Biochemist: The target is the phosphocarrier protein HPr from Lachnospiraceae: MVEGVARISNPTGLHARSASQFTHFTNKFKCKIHLVQDDVISNAKSILNVLVLGLEQGMDVTVRVDGPNEKNVLKEVINYIETLED

The starting nanobody, numbered sequentially, is: EVQLVESGGGLVQPGGSLRLSCAASGSVFNVIVMAWYRQAPGKGRELVAGIFSNGIIYYADSVKGRFTISRDNAKNTLYLQMNSLRPEDTAVYYCAFAIQRRGTGRLRSYWGQGTLVTVSS

Backbone model:
């Protein structure tokens, strides 16, 4: 299991469309992937979890990855979040 | 501004039932998701059940078949019927609403203060 921090940079954050696209992306990996903010642990493969997390521009979120190739998967997920565009 | 207040928690024996309520007040419109989370002692807060605005419902595997989420949109109230309760269901239960703000498309989540459910063995 590895962790890293991603910063939300796009103006609308993880909203309905970007949240759907994000979960489609994360579902490509065999790893367990969670987003952690404060004491809330959210399955990054579940659009409902991602939406309730309420990630907005300028927020930091911890990405937690556990599974095959977890270090590279972590880098890919962080990069995806940090390069989101509206 | 939106305020959420949970109620209905308490002490119950294994196999018992409780019904939780979450009343929302304030500027409650464009609600995208309504959900129940729970936080057991020493653990993170995790999703139990949720309803999308389009009516699609989600349950965590650990509660499927035992818990039923429902809503009353006219009263802006979310419910969780909990049946066949087990000691591992002991937690503080929180409701959360994810609301889309006008003009920007941004989501904001609001959380209640929590209601304690204790299932004694």
């Amino acid at each position: 299991m590895v962790e890293g921090v991603a910063r939300i940079s796009n103006p609308t954050g993880l909203h309905a469309r970007s949240a759907s696209q994000f979960t489609h992306f994360t579902n490509k990996f065999k790893c367990k992937i969670h987003l952690v903010q404060d004491d809330v642990i959210s399955n990054a493969k579940s659009i409902l979890n991602v939406l309730v997390l309420g990630l907005e521009q300028g927020m930091d979120v911890t990405v937690r990855v556990d599974g095959p190739n977890e270090k590279n998967v972590l880098k890919e997920v962080i990069n995806y979040i940090e390069t989101l565009e509206d | 501004e939106v305020q959420l207040v949970e109620s209905g928690g308490g002490l119950v024996q294994p196999g018992g039932s409780l019904r939780l309520s979450c009343a929302a007040s304030g500027s409650v419109f464009n609600v995208i998701v309504m959900a129940w989370y729970r936080q057991a002692p020493g653990k993170g807060r995790e999703l139990v059940a949720g309803i999308f605005s389009n009516g699609i419902i989600y349950y965590a595997d650990s509660v499927k078949g035992r818990f039923t989420i429902s809503r009353d949109n006219a009263k802006n109230t979310l419910y969780l019927q909990m049946n066949s309760l087990r000691p591992e269901d002991t937690a503080v239960y929180y409701c959360a609403f994810a609301i889309q703000r006008r003009g920007t498309g941004r989501l904001r989540s609001y959380w209640g203060q929590g209601t304690l459910v204790t299932v004694s063995s």

Structural biologist: Every structure and outcome here comes from a computer's picture of the interface, with nothing measured at the bench.

Biochemist: In the binder's CDR3, Arg101 has no lasting target contact and Gly105 just grazes the target's His15. I'm curious whether Arg101Lys with Gly105Pro leaves the target bound more firmly.

Structural biologist: Yes, far more firmly in the prediction, making this the running best. Lys101 forms a salt bridge with the target's Glu56, and Pro105 rests against Thr12 and His15. Proline may also stiffen the loop, but neither change can be credited alone.

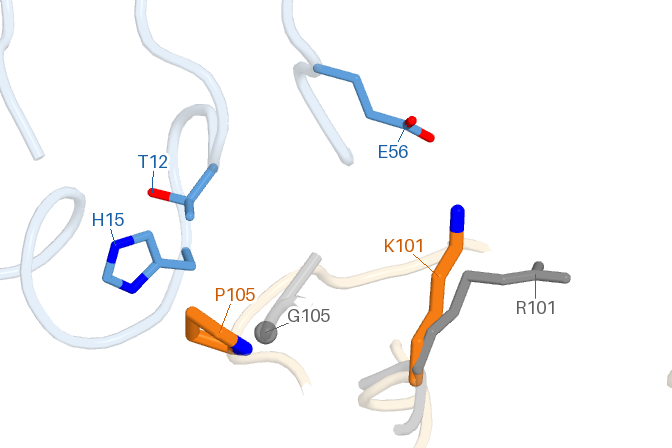
Arg101Lys and Gly105Pro near Thr12, His15 and Glu56, with old side chains gray, new ones orange and target residues blue. These views use one predicted model apiece and draw its polar contacts as dashes; the text follows the consensus of the predictions, so the two can differ.

Biochemist: Val33 in CDR1 nestles against the target's Leu48, Leu51 and Val52. Does the Val33Leu variant lose affinity?

Structural biologist: Yes, a large loss is predicted, so valine stays. No reliable binding arrangement emerges. Leucine is also hydrophobic but reaches farther, which suggests this spot is already full.

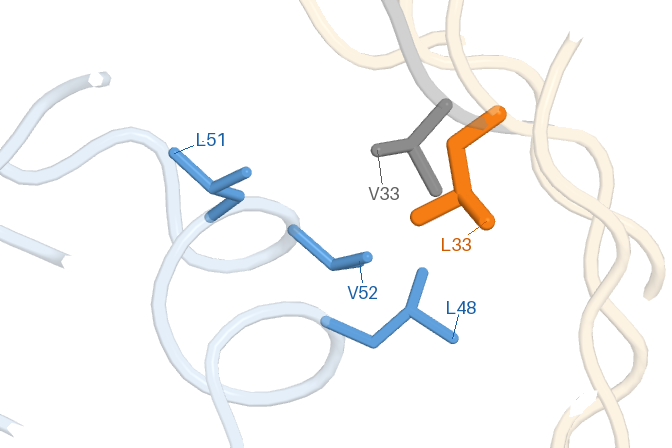
Val33Leu beside the target's Leu48, Leu51 and Val52.

Biochemist: In CDR2, Ile51 brushes the target's Leu48, while Phe52 lies against Ile47 and Leu48. Is the variant with Ile51Arg and Phe52Asp a stronger or weaker binder than the running best?

Structural biologist: Much weaker, as modelled, and it is dropped. Both new residues only skim Leu48. The binder's Leu47 also loses Leu48, and its Arg106 loses Thr12. Charges probably suit this greasy patch poorly, though either change could be responsible.

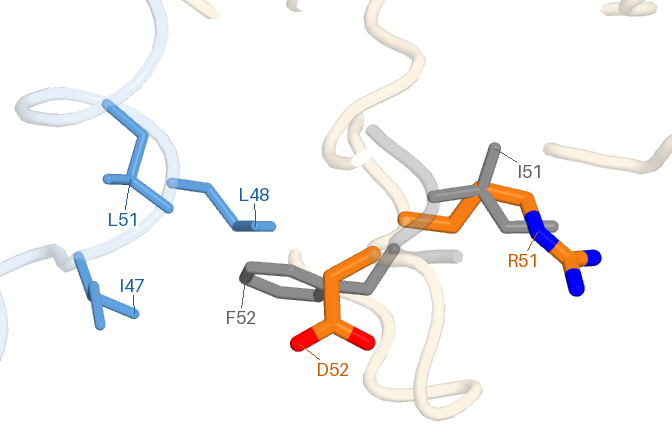
Ile51Arg and Phe52Asp near the target's Ile47, Leu48 and Leu51.

Biochemist: Return to Val33, amid the target's Leu48, Leu51 and Val52. Predict the direction in which Val33Trp shifts affinity.

Structural biologist: Downward; affinity likely drops sharply, and the running best stands. The complex cannot be placed with confidence. As with leucine, the probable trouble is too much bulk against the target's helix.

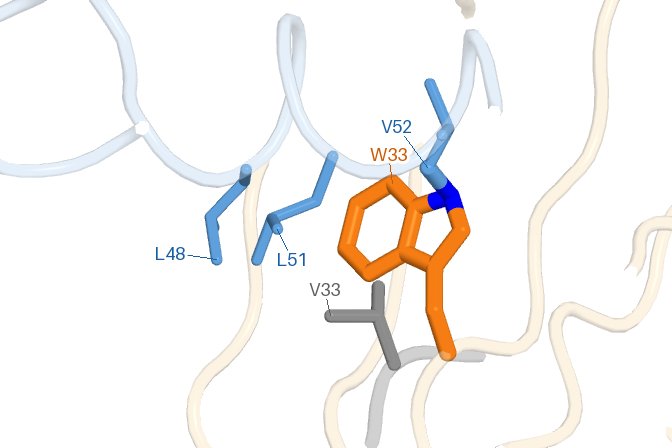
Val33Trp beside the target's Leu48, Leu51 and Val52.

Biochemist: In CDR3, Ala98 lightly touches the target's Leu51 and Val52, and Pro105 leans on Thr12 and His15. Does Ala98Gln with Pro105Ile do anything to binding at all?

Structural biologist: Yes, it greatly weakens predicted binding, so neither is kept. There is no trustworthy complex to inspect. Glutamine may crowd a hydrophobic spot, or the loop may need proline's rigid ring.

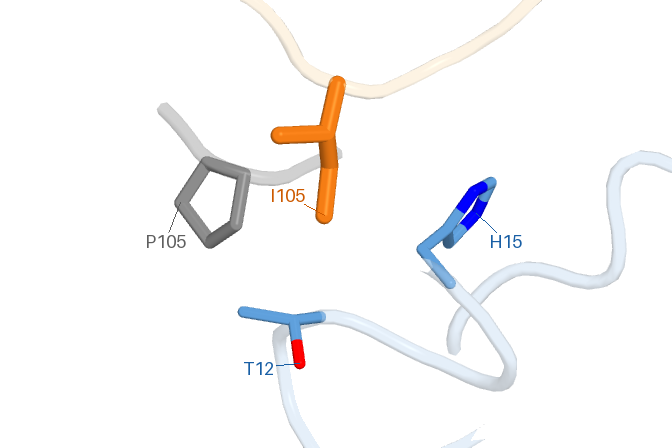
Pro105Ile near the target's Thr12 and His15.

Biochemist: Arg106 in CDR3 sits against the target's Thr12 and forms a salt bridge with Glu56. Would Arg106Glu be a gain or a loss for binding?

Structural biologist: A large predicted loss, and it is set aside. The model finds no convincing way to dock it. A plausible cause is repulsion between the new carboxylate and the target's Glu56.

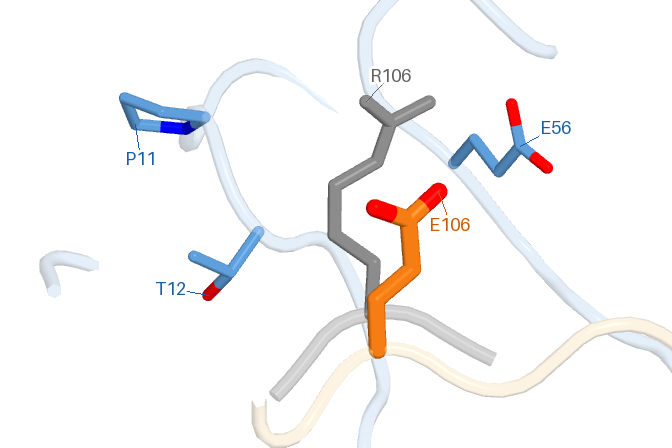
Arg106Glu near the target's Pro11, Thr12 and Glu56.

Biochemist: Starting again from that arginine, with its Thr12 and Glu56 contacts, I'd appreciate your insight on whether Arg106Ala holds the target more firmly than the running best does.

Structural biologist: Yes, more firmly by prediction, and it becomes the running best. Ala106 still meets Thr12, and the binder's Phe52 now reaches the target's Leu51. The arginine's salt bridge seems dispensable, perhaps because Lys101 already pairs with Glu56. That points to glutamate's own charge as its likely problem.

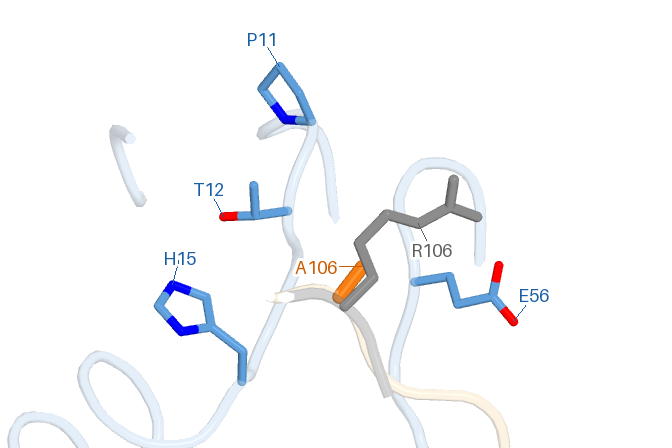
Arg106Ala near the target's Pro11, Thr12, His15 and Glu56.

Biochemist: Val33 contacts the target's Leu48, Leu51 and Val52, while Gly50 in CDR2 hardly reaches Leu48. Does the variant with Val33Ile and Gly50Trp lose affinity?

Structural biologist: Yes, computed affinity falls steeply, and both are discarded. No dependable complex appears. Each adds volume around Leu48, so crowding is likely, but this doesn't show whether isoleucine alone would fit.

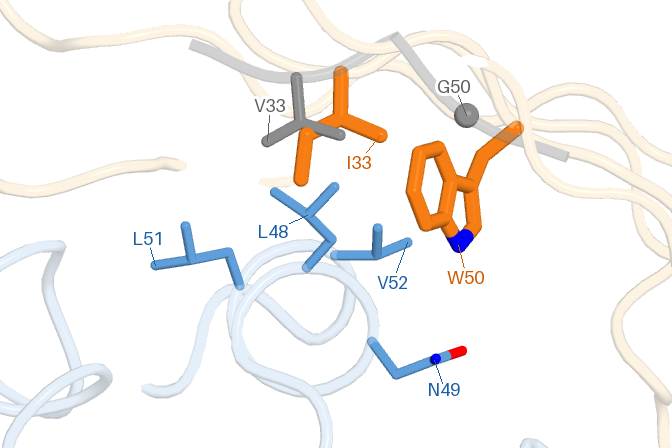
Val33Ile and Gly50Trp near the target's Leu48, Asn49, Leu51 and Val52.

Biochemist: Pro105 rests on the target's Thr12 and His15, and Ala106 on Thr12. Is the variant with Pro105Phe and Ala106Leu stronger or weaker than the running best?

Structural biologist: Far weaker in the model, so it goes no further. Leu106 keeps Thr12, but Phe105 merely grazes His15. The binder's Leu107 loses His15, and Phe52 loses Leu51. Extra bulk or the missing proline may reshape the loop.

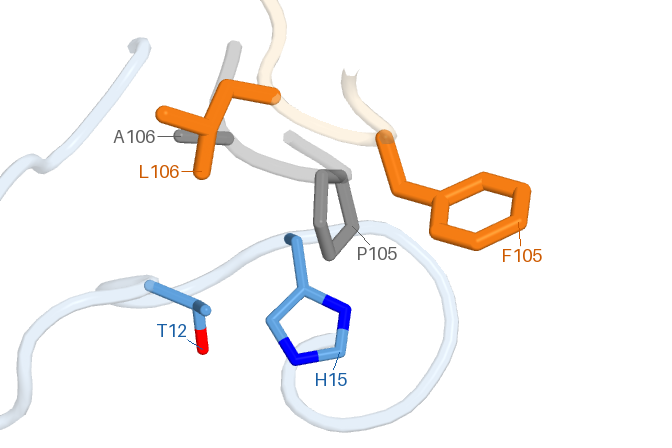
Pro105Phe and Ala106Leu near the target's Thr12 and His15.

Biochemist: Tyr58 in CDR2 lies against the target's Leu48. Which way do you predict Tyr58Glu shifts affinity?

Structural biologist: Upward; affinity likely rises, giving a new running best. Glu58 keeps the Leu48 contact and hydrogen-bonds to the target's Ser46, while the framework's Tyr37 gains a hydrogen bond to Asn49. Glutamate probably suits this edge of the hydrophobic patch because its carbons can meet the leucine while its tip accepts a bond from serine.

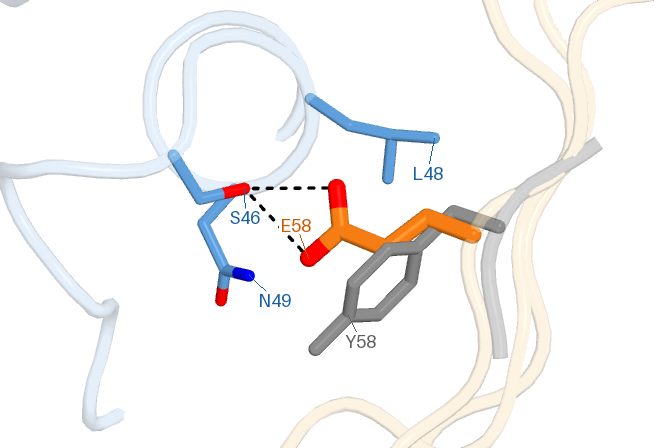
Tyr58Glu near the target's Ser46, Leu48 and Asn49.

Biochemist: Ala106 sits against the target's Thr12. Does Ala106Ser do anything to binding?

Structural biologist: Not really, it's predicted to be neutral, so alanine stays. Ser106 hydrogen-bonds to the Thr12 backbone, and the binder's Arg45 settles against the target's Asp39. The new bond may only repay the cost of taking a hydroxyl out of water.

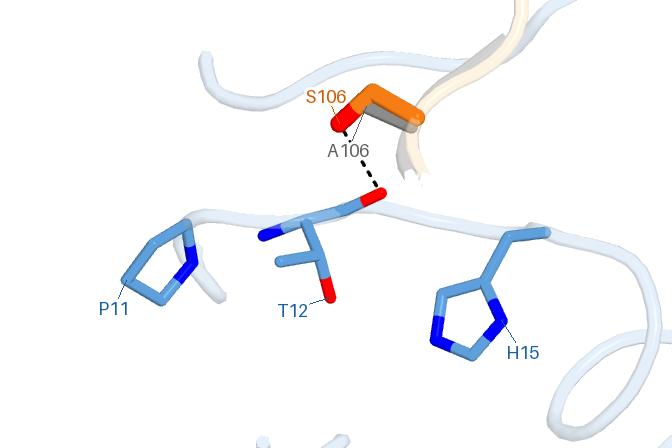
Ala106Ser near the target's Pro11, Thr12 and His15.

Biochemist: Leu107 in CDR3 contacts the target's His15 and Leu51. Would Leu107Arg be a gain or a loss?

Structural biologist: A loss in the calculation, and leucine remains. Arg107 still touches Leu51 and hydrogen-bonds to the target backbone at Leu14, Val50 and Leu51. However, Ala106 loses Thr12, and the binder's Ser109 loses its bond to the Gly54 backbone. Accommodating the long, charged side chain seems to cost its neighbors their contacts.

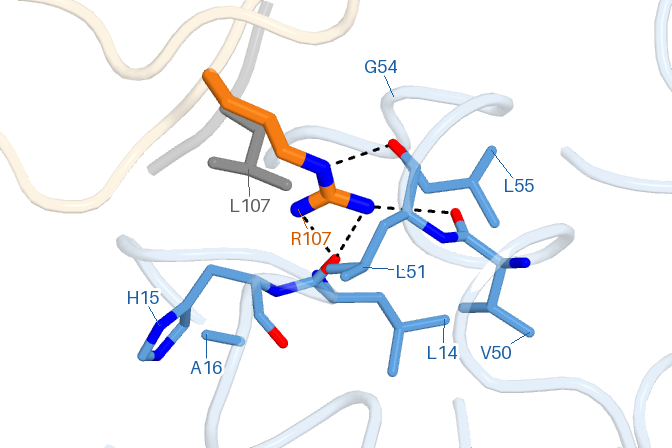
Leu107Arg near the target's Leu14, His15, Val50, Leu51 and Gly54.

Biochemist: Glu58 engages the target's Ser46 and Leu48, and Leu107 its His15 and Leu51. I wonder whether Glu58His with Leu107Asn binds more firmly than the running best.

Structural biologist: No, about as firmly in the prediction, so the running best is unchanged. His58 loses the Ser46 bond and only brushes Leu48. Asn107 and Ser109 hydrogen-bond to the Leu51 backbone, the binder's Arg108 forms a salt bridge with Glu56, and Arg45 meets Asp39. Gains and losses may cancel, so neither change is shown to be neutral alone.

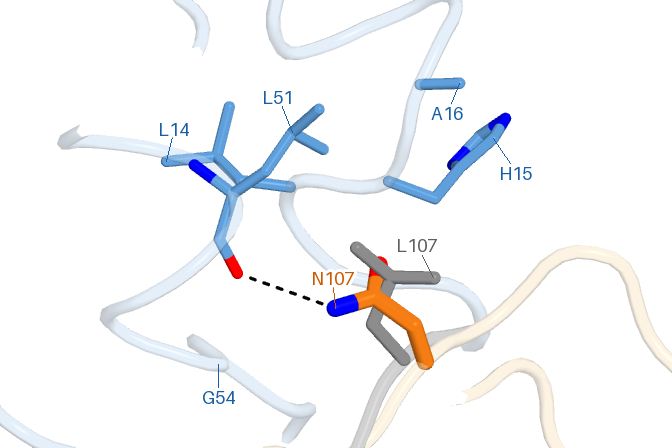
Leu107Asn near the target's Leu14, His15, Leu51 and Gly54.

Biochemist: Arg102 in CDR3 makes no persistent contact with the target. Does the Arg102Pro variant lose affinity?

Structural biologist: No, predicted affinity is roughly preserved, and arginine is retained. Pro102 makes no steady contact either, so this position probably lies outside the interface and tolerates a constrained backbone.

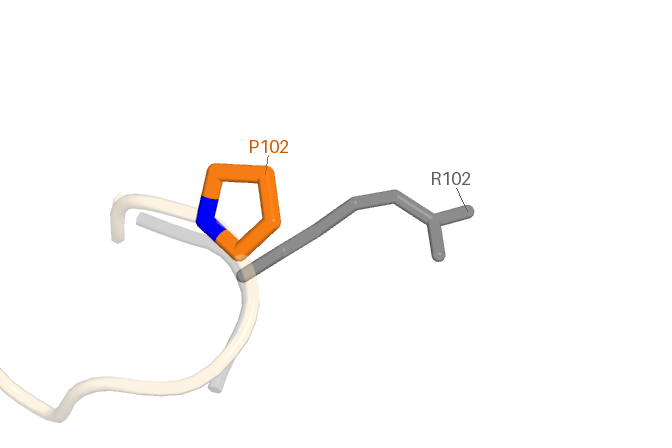
Arg102Pro, with no target residue close enough to be drawn.

Biochemist: Ala35 in CDR1 just reaches the target's Leu48 and Val52. Is the Ala35Lys variant stronger or weaker than the running best?

Structural biologist: Much weaker, the model suggests, so it isn't adopted. No credible complex forms. Lysine probably forces both length and charge into a tight, hydrophobic space.

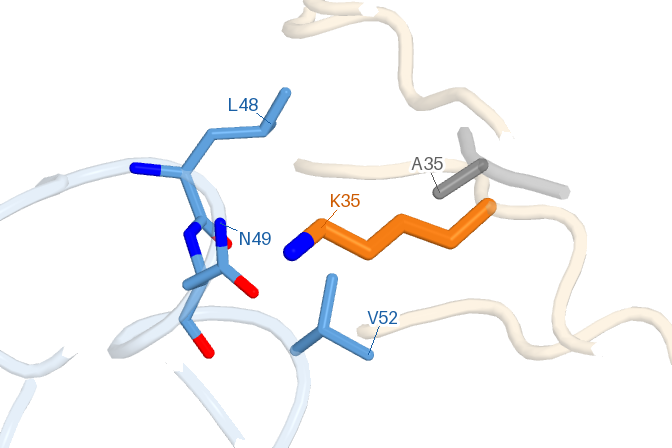
Ala35Lys near the target's Leu48, Asn49 and Val52.

Biochemist: Take the same alanine, lightly touching Leu48 and Val52, and predict how Ala35Asn shifts affinity.

Structural biologist: Downward; affinity likely drops a long way, and alanine stays. Asn35 hydrogen-bonds to the Leu48 backbone, and Arg45 gains contact with Asp39, but Val33 loses Val52 and the binder's Leu47 loses Leu48. Even an uncharged polar residue appears to disturb the packing here.

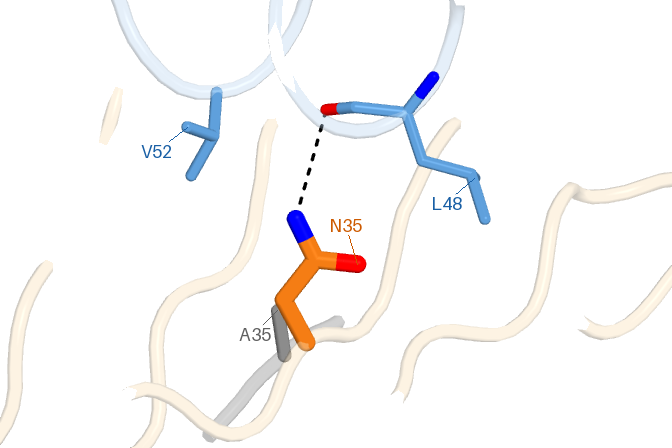
Ala35Asn near the target's Leu48 and Val52.

Biochemist: Ala98 in CDR3 skims the target's Leu51 and Val52. Does Ala98Tyr do anything to binding?

Structural biologist: Yes, it weakens modelled binding severely and is rejected. Tyr98 presses against Val52, but Val33 loses Leu51, Tyr37 loses its bond to Asn49, and Lys101 loses its salt bridge with Glu56. The ring probably acts as a wedge, so a light contact need not mean spare room.

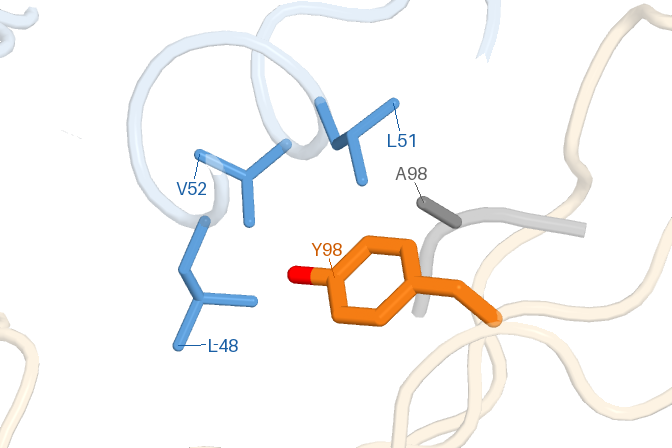
Ala98Tyr near the target's Leu48, Leu51 and Val52.

Biochemist: Which design comes out best overall?

Structural biologist: The one carrying Arg101Lys, Gly105Pro, Arg106Ala and Tyr58Glu. It is predicted to bind far better than the start, with a confidently modelled interface.

Its sequence is: EVQLVESGGGLVQPGGSLRLSCAASGSVFNVIVMAWYRQAPGKGRELVAGIFSNGIIEYADSVKGRFTISRDNAKNTLYLQMNSLRPEDTAVYYCAFAIQKRGTPALRSYWGQGTLVTVSS

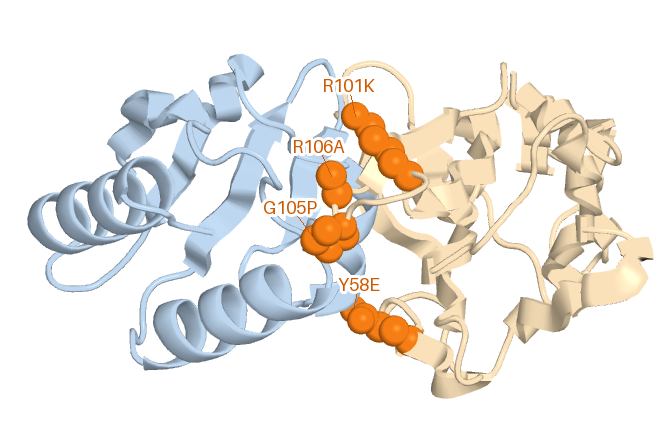
The whole final complex, with the target pale blue, the binder pale orange and side chains that differ from the start as orange spheres.

Biochemist: What does this target want from a binder?

Structural biologist: The predictions favor a close hydrophobic fit around the target's Ile47, Leu48, Leu51 and Val52, supplied by the binder's Val33, Phe52 and Leu107 and its framework residues Tyr37, Leu47 and Trp111. Tyr37 and Trp111 also cover the target's Val40, while the backbone of Arg45 pairs with Asp39 and Ile41. Apart from Tyr37's neighbors in the CDRs, little of this surface is explored, and those framework residues themselves are never varied.

Around that core, the predictions favor glutamate at binder position 58 for the target's Ser46, and a small alanine or serine at 106 for Thr12. As a pair, they favor lysine at 101 for Glu56 and proline at 105 for Thr12 and His15. Ser109 adds hydrogen bonds to the target backbone, and position 102 seems permissive.

They argue against enlarging Val33, Ala35 or Ala98, placing glutamate at 106 or arginine at 107, and making 51 and 52 both charged. A new hydrogen bond seems worthwhile only when the surrounding packing survives.